Reshaping a minibinder for an Xcc1710-like domain

The binder covers a surface made of a helix, the exposed edge of a strand near the start of the target chain, and neighbouring strands and loops, where nonpolar side chains lie among charged ones. The target is an Xcc1710-like domain-containing protein from Pseudomonadota, and the 72-residue binder meets it mainly through a long loop and its second helix.

Target sequence: MVTADRKVIQSYGKNGFKISNENFTGPILVFPSLVTAWDVPETPKDLEITHFAPLIGADDVDVVLFGGGEKAVFLPPDIREMLNAQGLAVESMDTGAACRTYNVLLAEERRIAAALYPTQ

Starting binder: MYVTKEEIVKALKKMGYKAKISPDGLILIGKPGSPRMFEYAFPDDGKIDKEDFEEEMKILLRIKELLERRNQ

Backbone model:
Amino acid sequence: MVTADRKVIQSYGKNGFKISNENFTGPILVFPSLVTAWDVPETPKDLEITHFAPLIGADDVDVVLFGGGEKAVFLPPDIREMLNAQGLAVESMDTGAACRTYNVLLAEERRIAAALYPTQ
Amino acid sequence: MYVTKEEIVKALKKMGYKAKISPDGLILIGKPGSPRMFEYAFPDDGKIDKEDFEEEMKILLRIKELLERRNQ
């Protein structure tokens, strides 16, 4: 069996993200096998449950590392409860912490994804 | 103040990871018993605030506990 390389976040900053030697700008979702643009409002406080649909639909994710930008942004309790009911725990932190934590948990082969706003 | 790469490696090892600094200055992380090593993400300016790093380590422990409960 040939296993695809895992997506590893190498760096982050005002120029976006560098992940497995590719550059990305704007908000992104990072799964171990895939990186995609995250179609969300520019301001994290405007997030709604529907913006998490790609994460809810992924059957290999238990915890989402939510990087809200330069500083942590916490989701309203009702949104967090709805995500928990779908089997998805969201842990809020600044984007840098999310990038670093994602790589550490990836090395443990944990069931995680990162949902990241850029730090600007 | 900023955390040094040596402090990061020490903290990761204390948590049970393999960790080292490559000749190119990258921090590499791996799980014990596995030959695979992964980069530790770094900001473009190379600076991680020490208090932010300490809080990040607490968050990491909480997530690991959460993930273990889900595996039961």
């Amino acid at each position: 069996m040939v296993t695809a390389d895992r997506k590893v976040i190498q760096s982050y900053g005002k120029n976006g993200f560098k992940i497995s030697n590719e550059n990305f700008t704007g908000p992104i979702l990072v799964f171990p096998s895939l990186v995609t643009a995250w179609d969300v409002p520019e301001t994290p406080k405007d997030l709604e449950i529907t913006h998490f649909a790609p994460l809810i639909g992924a059957d290999d994710v238990d915890v989402v590392l939510f990087g809200g930008g330069e500083k942590a942004v916490f989701l309203p309790p009702d949104i967090r409860e709805m995500l928990n009911a779908q089997g998805l725990a969201v842990e809020s932190m600044d984007t840098g912490a999310a990038c670093r934590t994602y790589n550490v948990l990836l090395a443990e082969e944990r069931r995680i994804a990162a949902a990241l706003y850029p730090t600007q | 103040m900023y955390v040094t790469k040596e402090e990061i490696v020490k903290a990761l090892k204390k948590m049970g990871y393999k960790a080292k600094i490559s000749p190119d200055g990258l921090i590499l992380i791996g799980k014990p018993g596995s030959p695979r090593m992964f980069e530790y993400a770094f900001p473009d300016d190379g600076k991680i605030d020490k208090e932010d790093f300490e809080e990040e380590m607490k968050i990491l422990l909480r997530i690991k506990e959460l993930l273990e409960r889900r595996n039961q």

All structures and outcomes here are computed, and none is measured in an experiment. Each step makes one or two swaps in the template, meaning the best binder so far. Residues belong to the binder unless they are called the target's.

Is it true that Tyr17Leu with Pro43Leu changes binding very little? True, as predicted, so the starting design remains the template. Both positions lie in loops. Leu17 still rests on the target's Val104 and Glu108 but cannot make tyrosine's hydrogen bond to that glutamate, and Ile29 gains contact with the target helix. Leu43 loses proline's contact with target Tyr12, and Phe42 loses its backbone hydrogen bond to the same residue. Gains and losses may cancel.

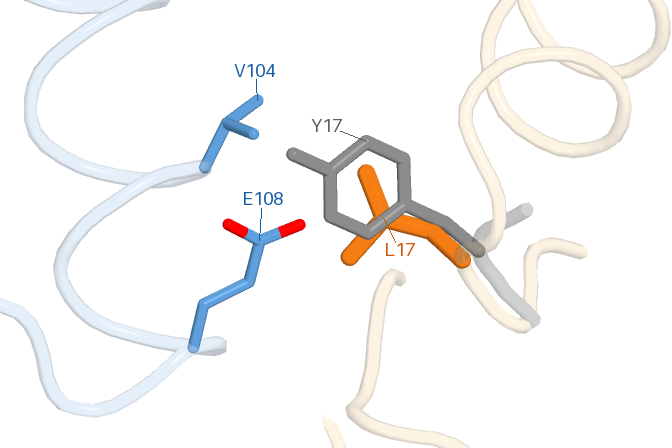
Tyr17Leu beside target Val104 and Glu108, with the old side chain gray, the new one orange and target residues blue. The close-ups each come from a single predicted structure, whose polar contacts are dashed; the discussion ignores those that don't recur across predictions.

Is Arg70Leu enhancing, neutral or detrimental to affinity? Neutral in the prediction, and it is not kept. Near the end of the second helix, leucine still touches target Asp62 but gives up arginine's hydrogen bond to the backbone of target Gly87, which suggests that this bond contributes little.

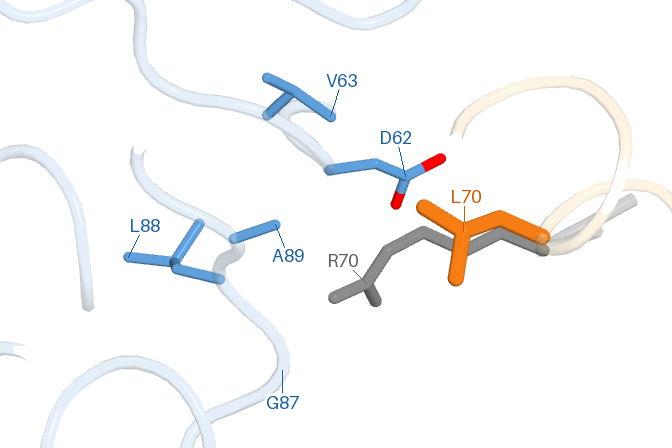
Arg70Leu near target Asp62, Val63 and Gly87.

What do Tyr40Trp and Glu68Lys do to complex formation? They are predicted to disfavour it, and both are dropped. In the long loop, Tyr40 lies against the target's Arg100 and Val104, whereas the bulkier tryptophan holds only the arginine. On the second helix, reversing the charge at position 68 removes a salt bridge with target Arg110. Either loss could be responsible.

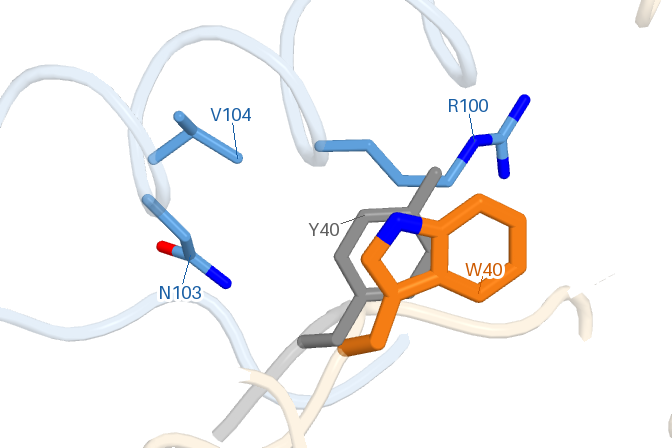
Tyr40Trp beside target Arg100, Asn103 and Val104.

Does binding go up, go down or stay flat after Tyr17Leu alone? Up, by prediction, and this design becomes the template. Leucine again covers the target's Val104 and Glu108, while Ile29 reaches the target's Asn103 and Ala107. The smaller side chain may let the binder settle against the helix, outweighing the lost hydrogen bond. The comparison also suggests that Pro43Leu cancels this benefit in the first step.

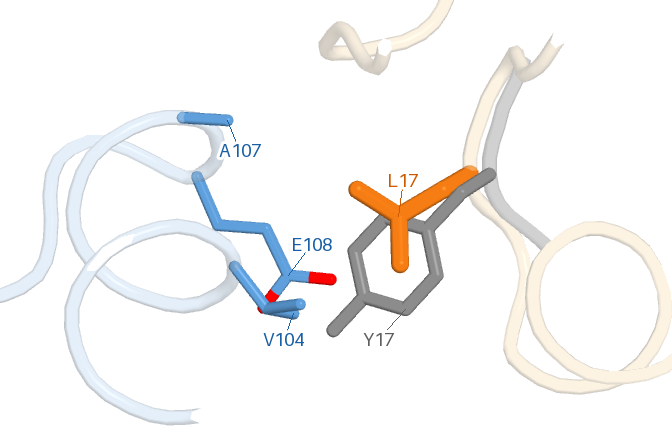
Tyr17Leu with target Val104, Ala107 and Glu108.

Were the binder to carry Tyr40Ser and Ala41Asn, how would it fare? It is expected to do worse than the template, which stays. Serine is too short to replace the ring's packing on the target's Arg100 and Val104. Ala41 nestles among the target's Ile9, Cys99 and Arg100, which the larger, polar asparagine only grazes, and Glu39 lets go of target Gln10. The loop appears to sit more loosely, though neither swap can be singled out.

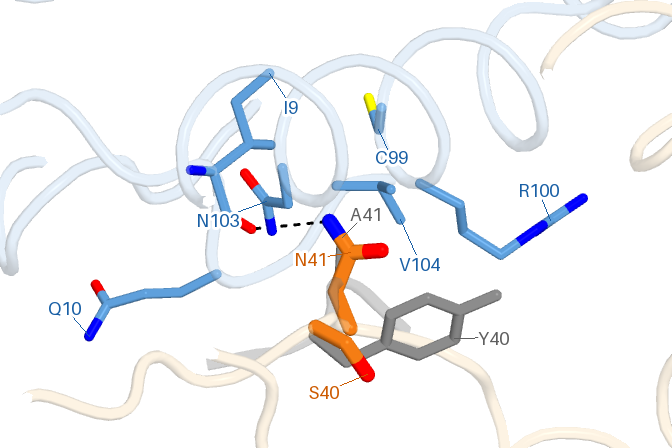
Ala41Asn and Tyr40Ser among target Ile9, Gln10, Cys99, Arg100 and Val104.

Is it true that Ile59Leu makes little difference to binding? True, in the model, and the swap is left behind. On the second helix, leucine rests against target Met93, which isoleucine only brushes. The nonpolar pairing is reasonable, but it brings no clear gain.

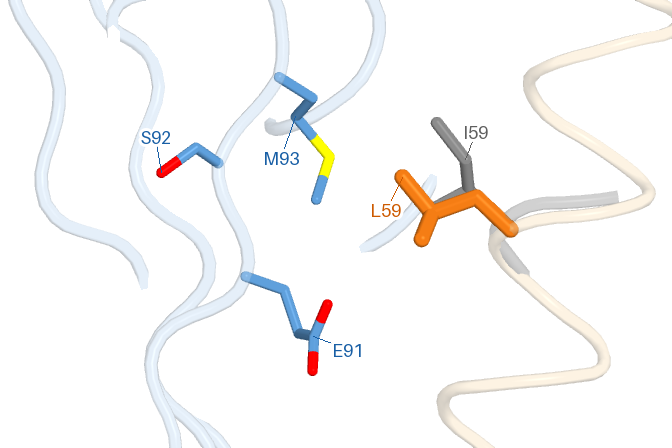
Ile59Leu facing target Glu91, Ser92 and Met93.

Are Phe38Leu and Arg70Lys together enhancing, neutral or detrimental? Enhancing for predicted affinity, so both enter the template. In the long loop, Leu38 keeps phenylalanine's contacts with the target's Arg6, Val8 and Ala107 and adds target Leu106. Lys70 reproduces arginine's contacts, while Leu67 slips off target Leu105. A branched aliphatic side chain may fit the largely nonpolar patch better than a flat ring, but neither swap is tested alone.

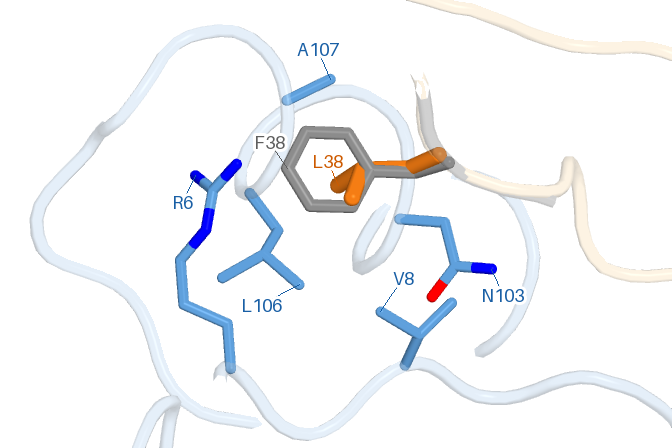
Phe38Leu among target Arg6, Val8, Leu106 and Ala107.

How does Leu38Tyr affect complex formation? It is predicted to disfavour it, so leucine stays. Tyrosine touches the same target residues, so the contacts do not explain the decline. Its rigid ring or polar hydroxyl may be harder to accommodate here.

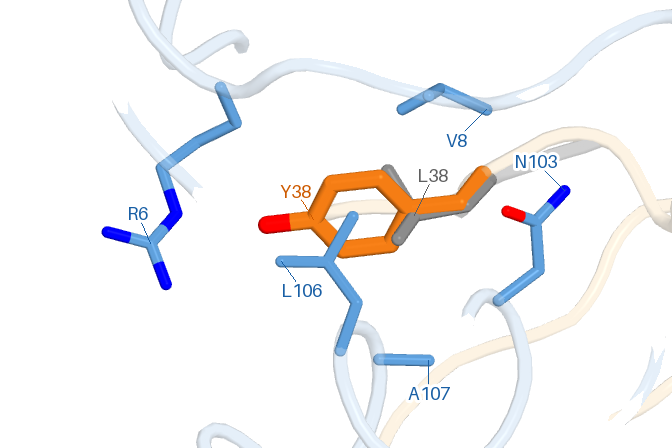
Leu38Tyr among target Arg6, Val8, Leu106 and Ala107.

Is binding up, down or flat after Asp52Arg and Ile59Gln? Up, as computed, and both swaps on the second helix are carried forward. Asp52 has no lasting contact, whereas the longer arginine donates a hydrogen bond to the backbone of target Glu70. Gln59 lies against target Met93 and hydrogen bonds to target Glu91 and the backbone of target Ser92. These polar links seem to outweigh the loss of Arg62's salt bridge with target Glu91 and Lys70's bond to target Gly87, although the credit cannot be divided.

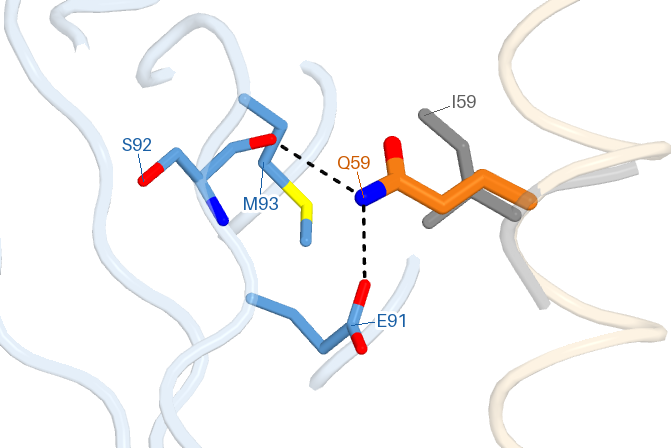
Ile59Gln facing target Glu91, Ser92 and Met93.

How would a binder with Glu39Phe and Tyr40Val compare with the template? It is expected to fare worse, and neither swap is kept. Phe39 retains the backbone hydrogen bond to target Asn103 but loses glutamate's hydrogen bond and packing with target Gln10. Val40, like tryptophan and serine before it, fails to hold target Val104. Phe42 also loses its backbone bond to target Gln10, so the loop's grip may weaken on both strand and helix.

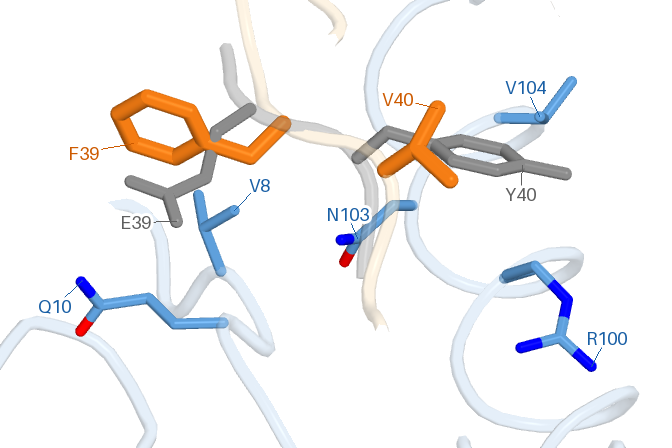
Glu39Phe and Tyr40Val near target Gln10, Arg100, Asn103 and Val104.

Is it true that Phe42Tyr leaves binding much as it is? True, according to the prediction, and the template stands. This loop position meets the target through its backbone. Tyrosine keeps the hydrogen bond with target Gln10 and loses the one with target Tyr12. New links from Asp44 to target Ser11 and from Arg52 to target Asp94 may compensate.

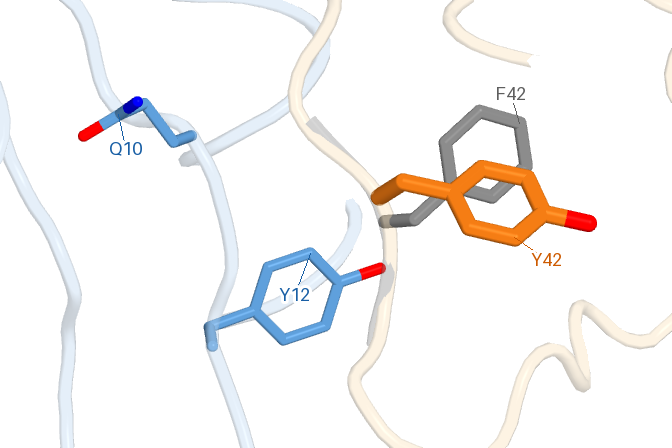
Phe42Tyr alongside target Gln10 and Tyr12.

Does Phe42Ser count as enhancing, neutral or detrimental? Neutral for modelled affinity, and it is not adopted. Serine preserves the backbone hydrogen bonds with the target's Gln10 and Tyr12. Since removing the ring costs so little, the main chain probably does the work at this position.

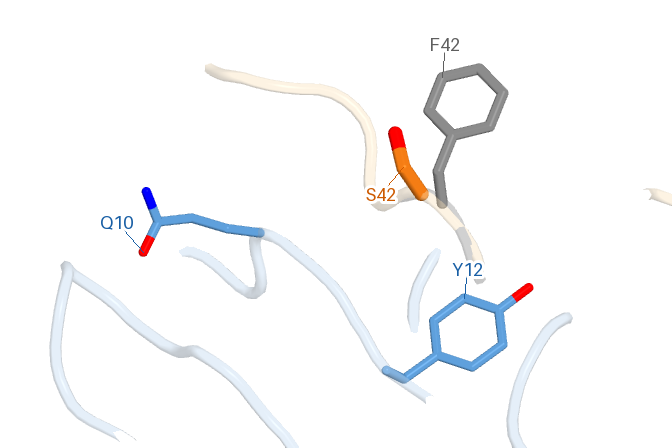
Phe42Ser alongside target Gln10 and Tyr12.

What happens to complex formation with Ala41Met and Ile48Ala? It is predicted to be disfavoured, and the pair is discarded. Met41 keeps alanine's partners and adds the target's Gln10 and Tyr12, yet Glu39's packing and Phe42's backbone bond with that glutamine disappear. The extra bulk may push the loop off the strand edge. Shortening loop residue Ile48 also removes its contact with target Arg100, another possible cost.

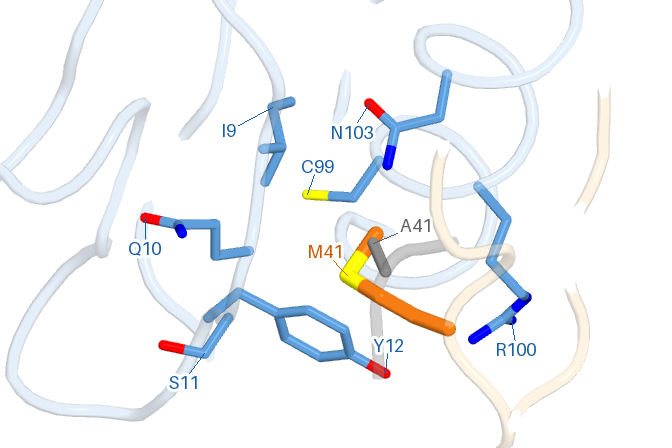
Ala41Met among target Ile9, Gln10, Tyr12, Cys99 and Arg100.

Does binding rise, fall or stay flat with Ala41Gln and Ile48Trp? Predicted binding falls sharply, so the template is unchanged. Gln41 leaves alanine's niche among the target's Ile9, Cys99 and Arg100 and bonds to the backbone of target Gln10 instead. Phe42 loses its backbone pairing with the target's Gln10 and Tyr12. That disruption is a plausible cause, though Trp48, which still touches target Arg100, may contribute through its bulk.

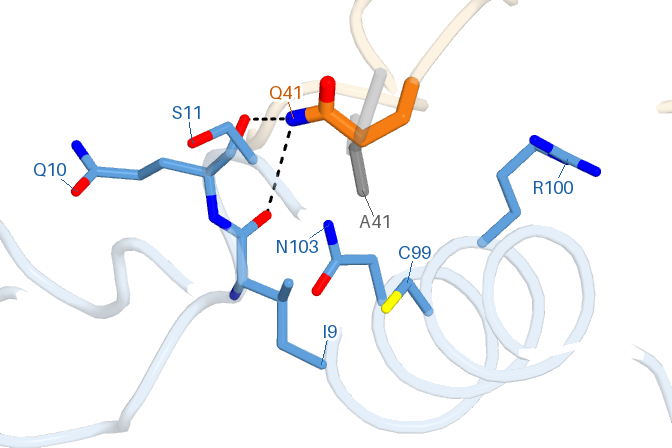
Ala41Gln near target Ile9, Gln10, Cys99 and Arg100.

If the binder carried Asp44Asn and Glu56Leu, how would it do? Far worse than the template, by prediction, and both swaps are rejected. On the second helix, Leu56 still lies against the target's Ala97 and Arg100 but cannot form glutamate's salt bridge with the arginine. In the loop, Asn44 shifts its backbone pairing from target Tyr12 to target Gln10. Elsewhere, Leu17 loses target Val104 and Arg52 loses its bond to target Glu70. The missing negative charges, a displaced loop or both could underlie the drop.

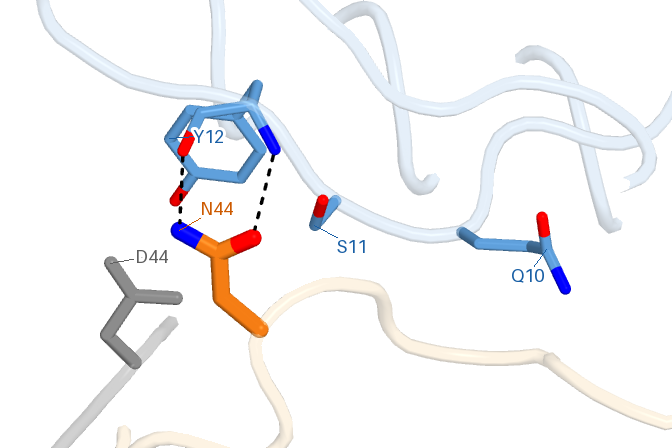
Asp44Asn beside target Gln10, Ser11 and Tyr12, with the old binder laid onto the new pose.

Is it true that Ala41Ile alone changes binding very little? False; predicted binding deteriorates, and alanine stays. Like methionine, isoleucine adds contact with the target's Gln10 and Tyr12 at the expense of Glu39's packing and Phe42's backbone bond with that glutamine. With no second swap involved, this is the clearest sign that the niche suits a small side chain.

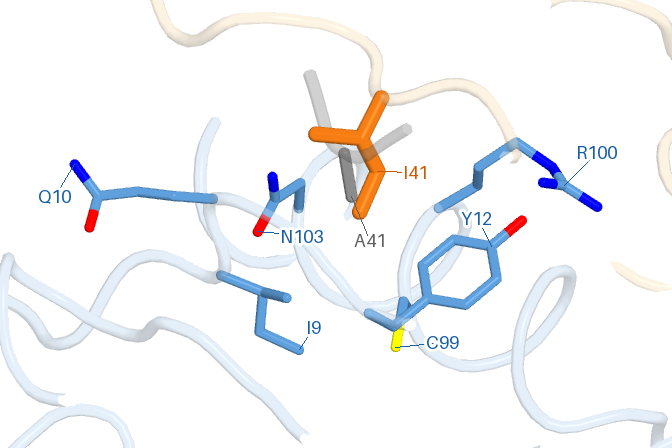
Ala41Ile among target Ile9, Gln10, Tyr12, Cys99 and Arg100.

Is Ala41Ile combined with Arg52Asn enhancing, neutral or detrimental? Detrimental to computed affinity, and neither is retained. Ile41 gains the target's Tyr12 and Asn103 but loses target Arg100, and Phe42 comes unpaired from the strand edge. The shorter Asn52 no longer reaches target Glu70. Isoleucine is already unfavourable alone, so the cost of the second swap is uncertain.

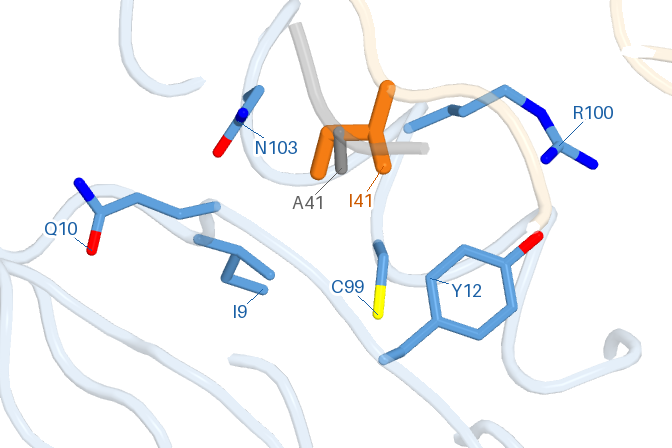
Ala41Ile near target Ile9, Tyr12, Cys99 and Asn103.

The best design overall carries Tyr17Leu, Phe38Leu, Asp52Arg, Ile59Gln and Arg70Lys. It is predicted to bind far better than the starting design, and its interface is modelled with confidence.

Final binder: MYVTKEEIVKALKKMGLKAKISPDGLILIGKPGSPRMLEYAFPDDGKIDKERFEEEMKQLLRIKELLERKNQ

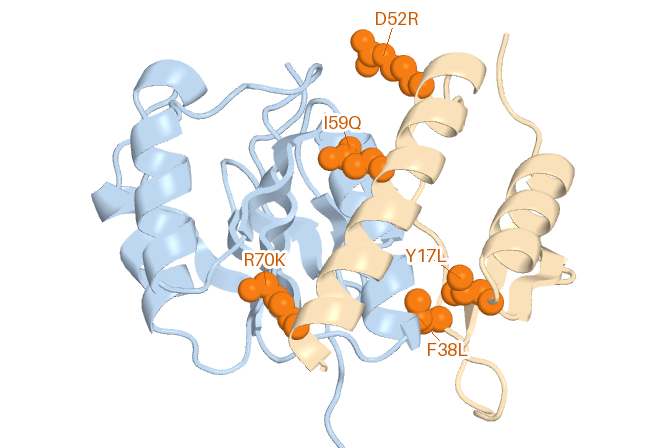
The whole final complex, with the target pale blue, the binder pale orange and the side chains that differ from the start as orange spheres.

Against this target, the predictions favour a binder loop whose backbone pairs with the target's Gln10 and Tyr12. The side chain at position 42 can vary, but position 41 is best kept small: every larger residue tried there belongs to a poorer design and displaces Glu39's packing on target Gln10. Along the target helix, they favour leucine over tyrosine at positions 17 and 38, with Ile29, Tyr40 and Leu60 supplying further nonpolar contact.

On the binder's second helix, the predictions favour Arg52 and Gln59 as a pair, long polar side chains that reach the target's backbone, while position 70 is tolerant. Glu56 and Glu68, opposite the target's Arg100 and Arg110, seem worth keeping, as do Glu39, Tyr40, Pro43, Asp44 and Ile48, although the evidence for each comes from paired swaps. The changes to avoid are added bulk at position 41, tyrosine at position 38, removal of the acids facing those target arginines, and extra side-chain contact gained at the cost of the loop's backbone pairing.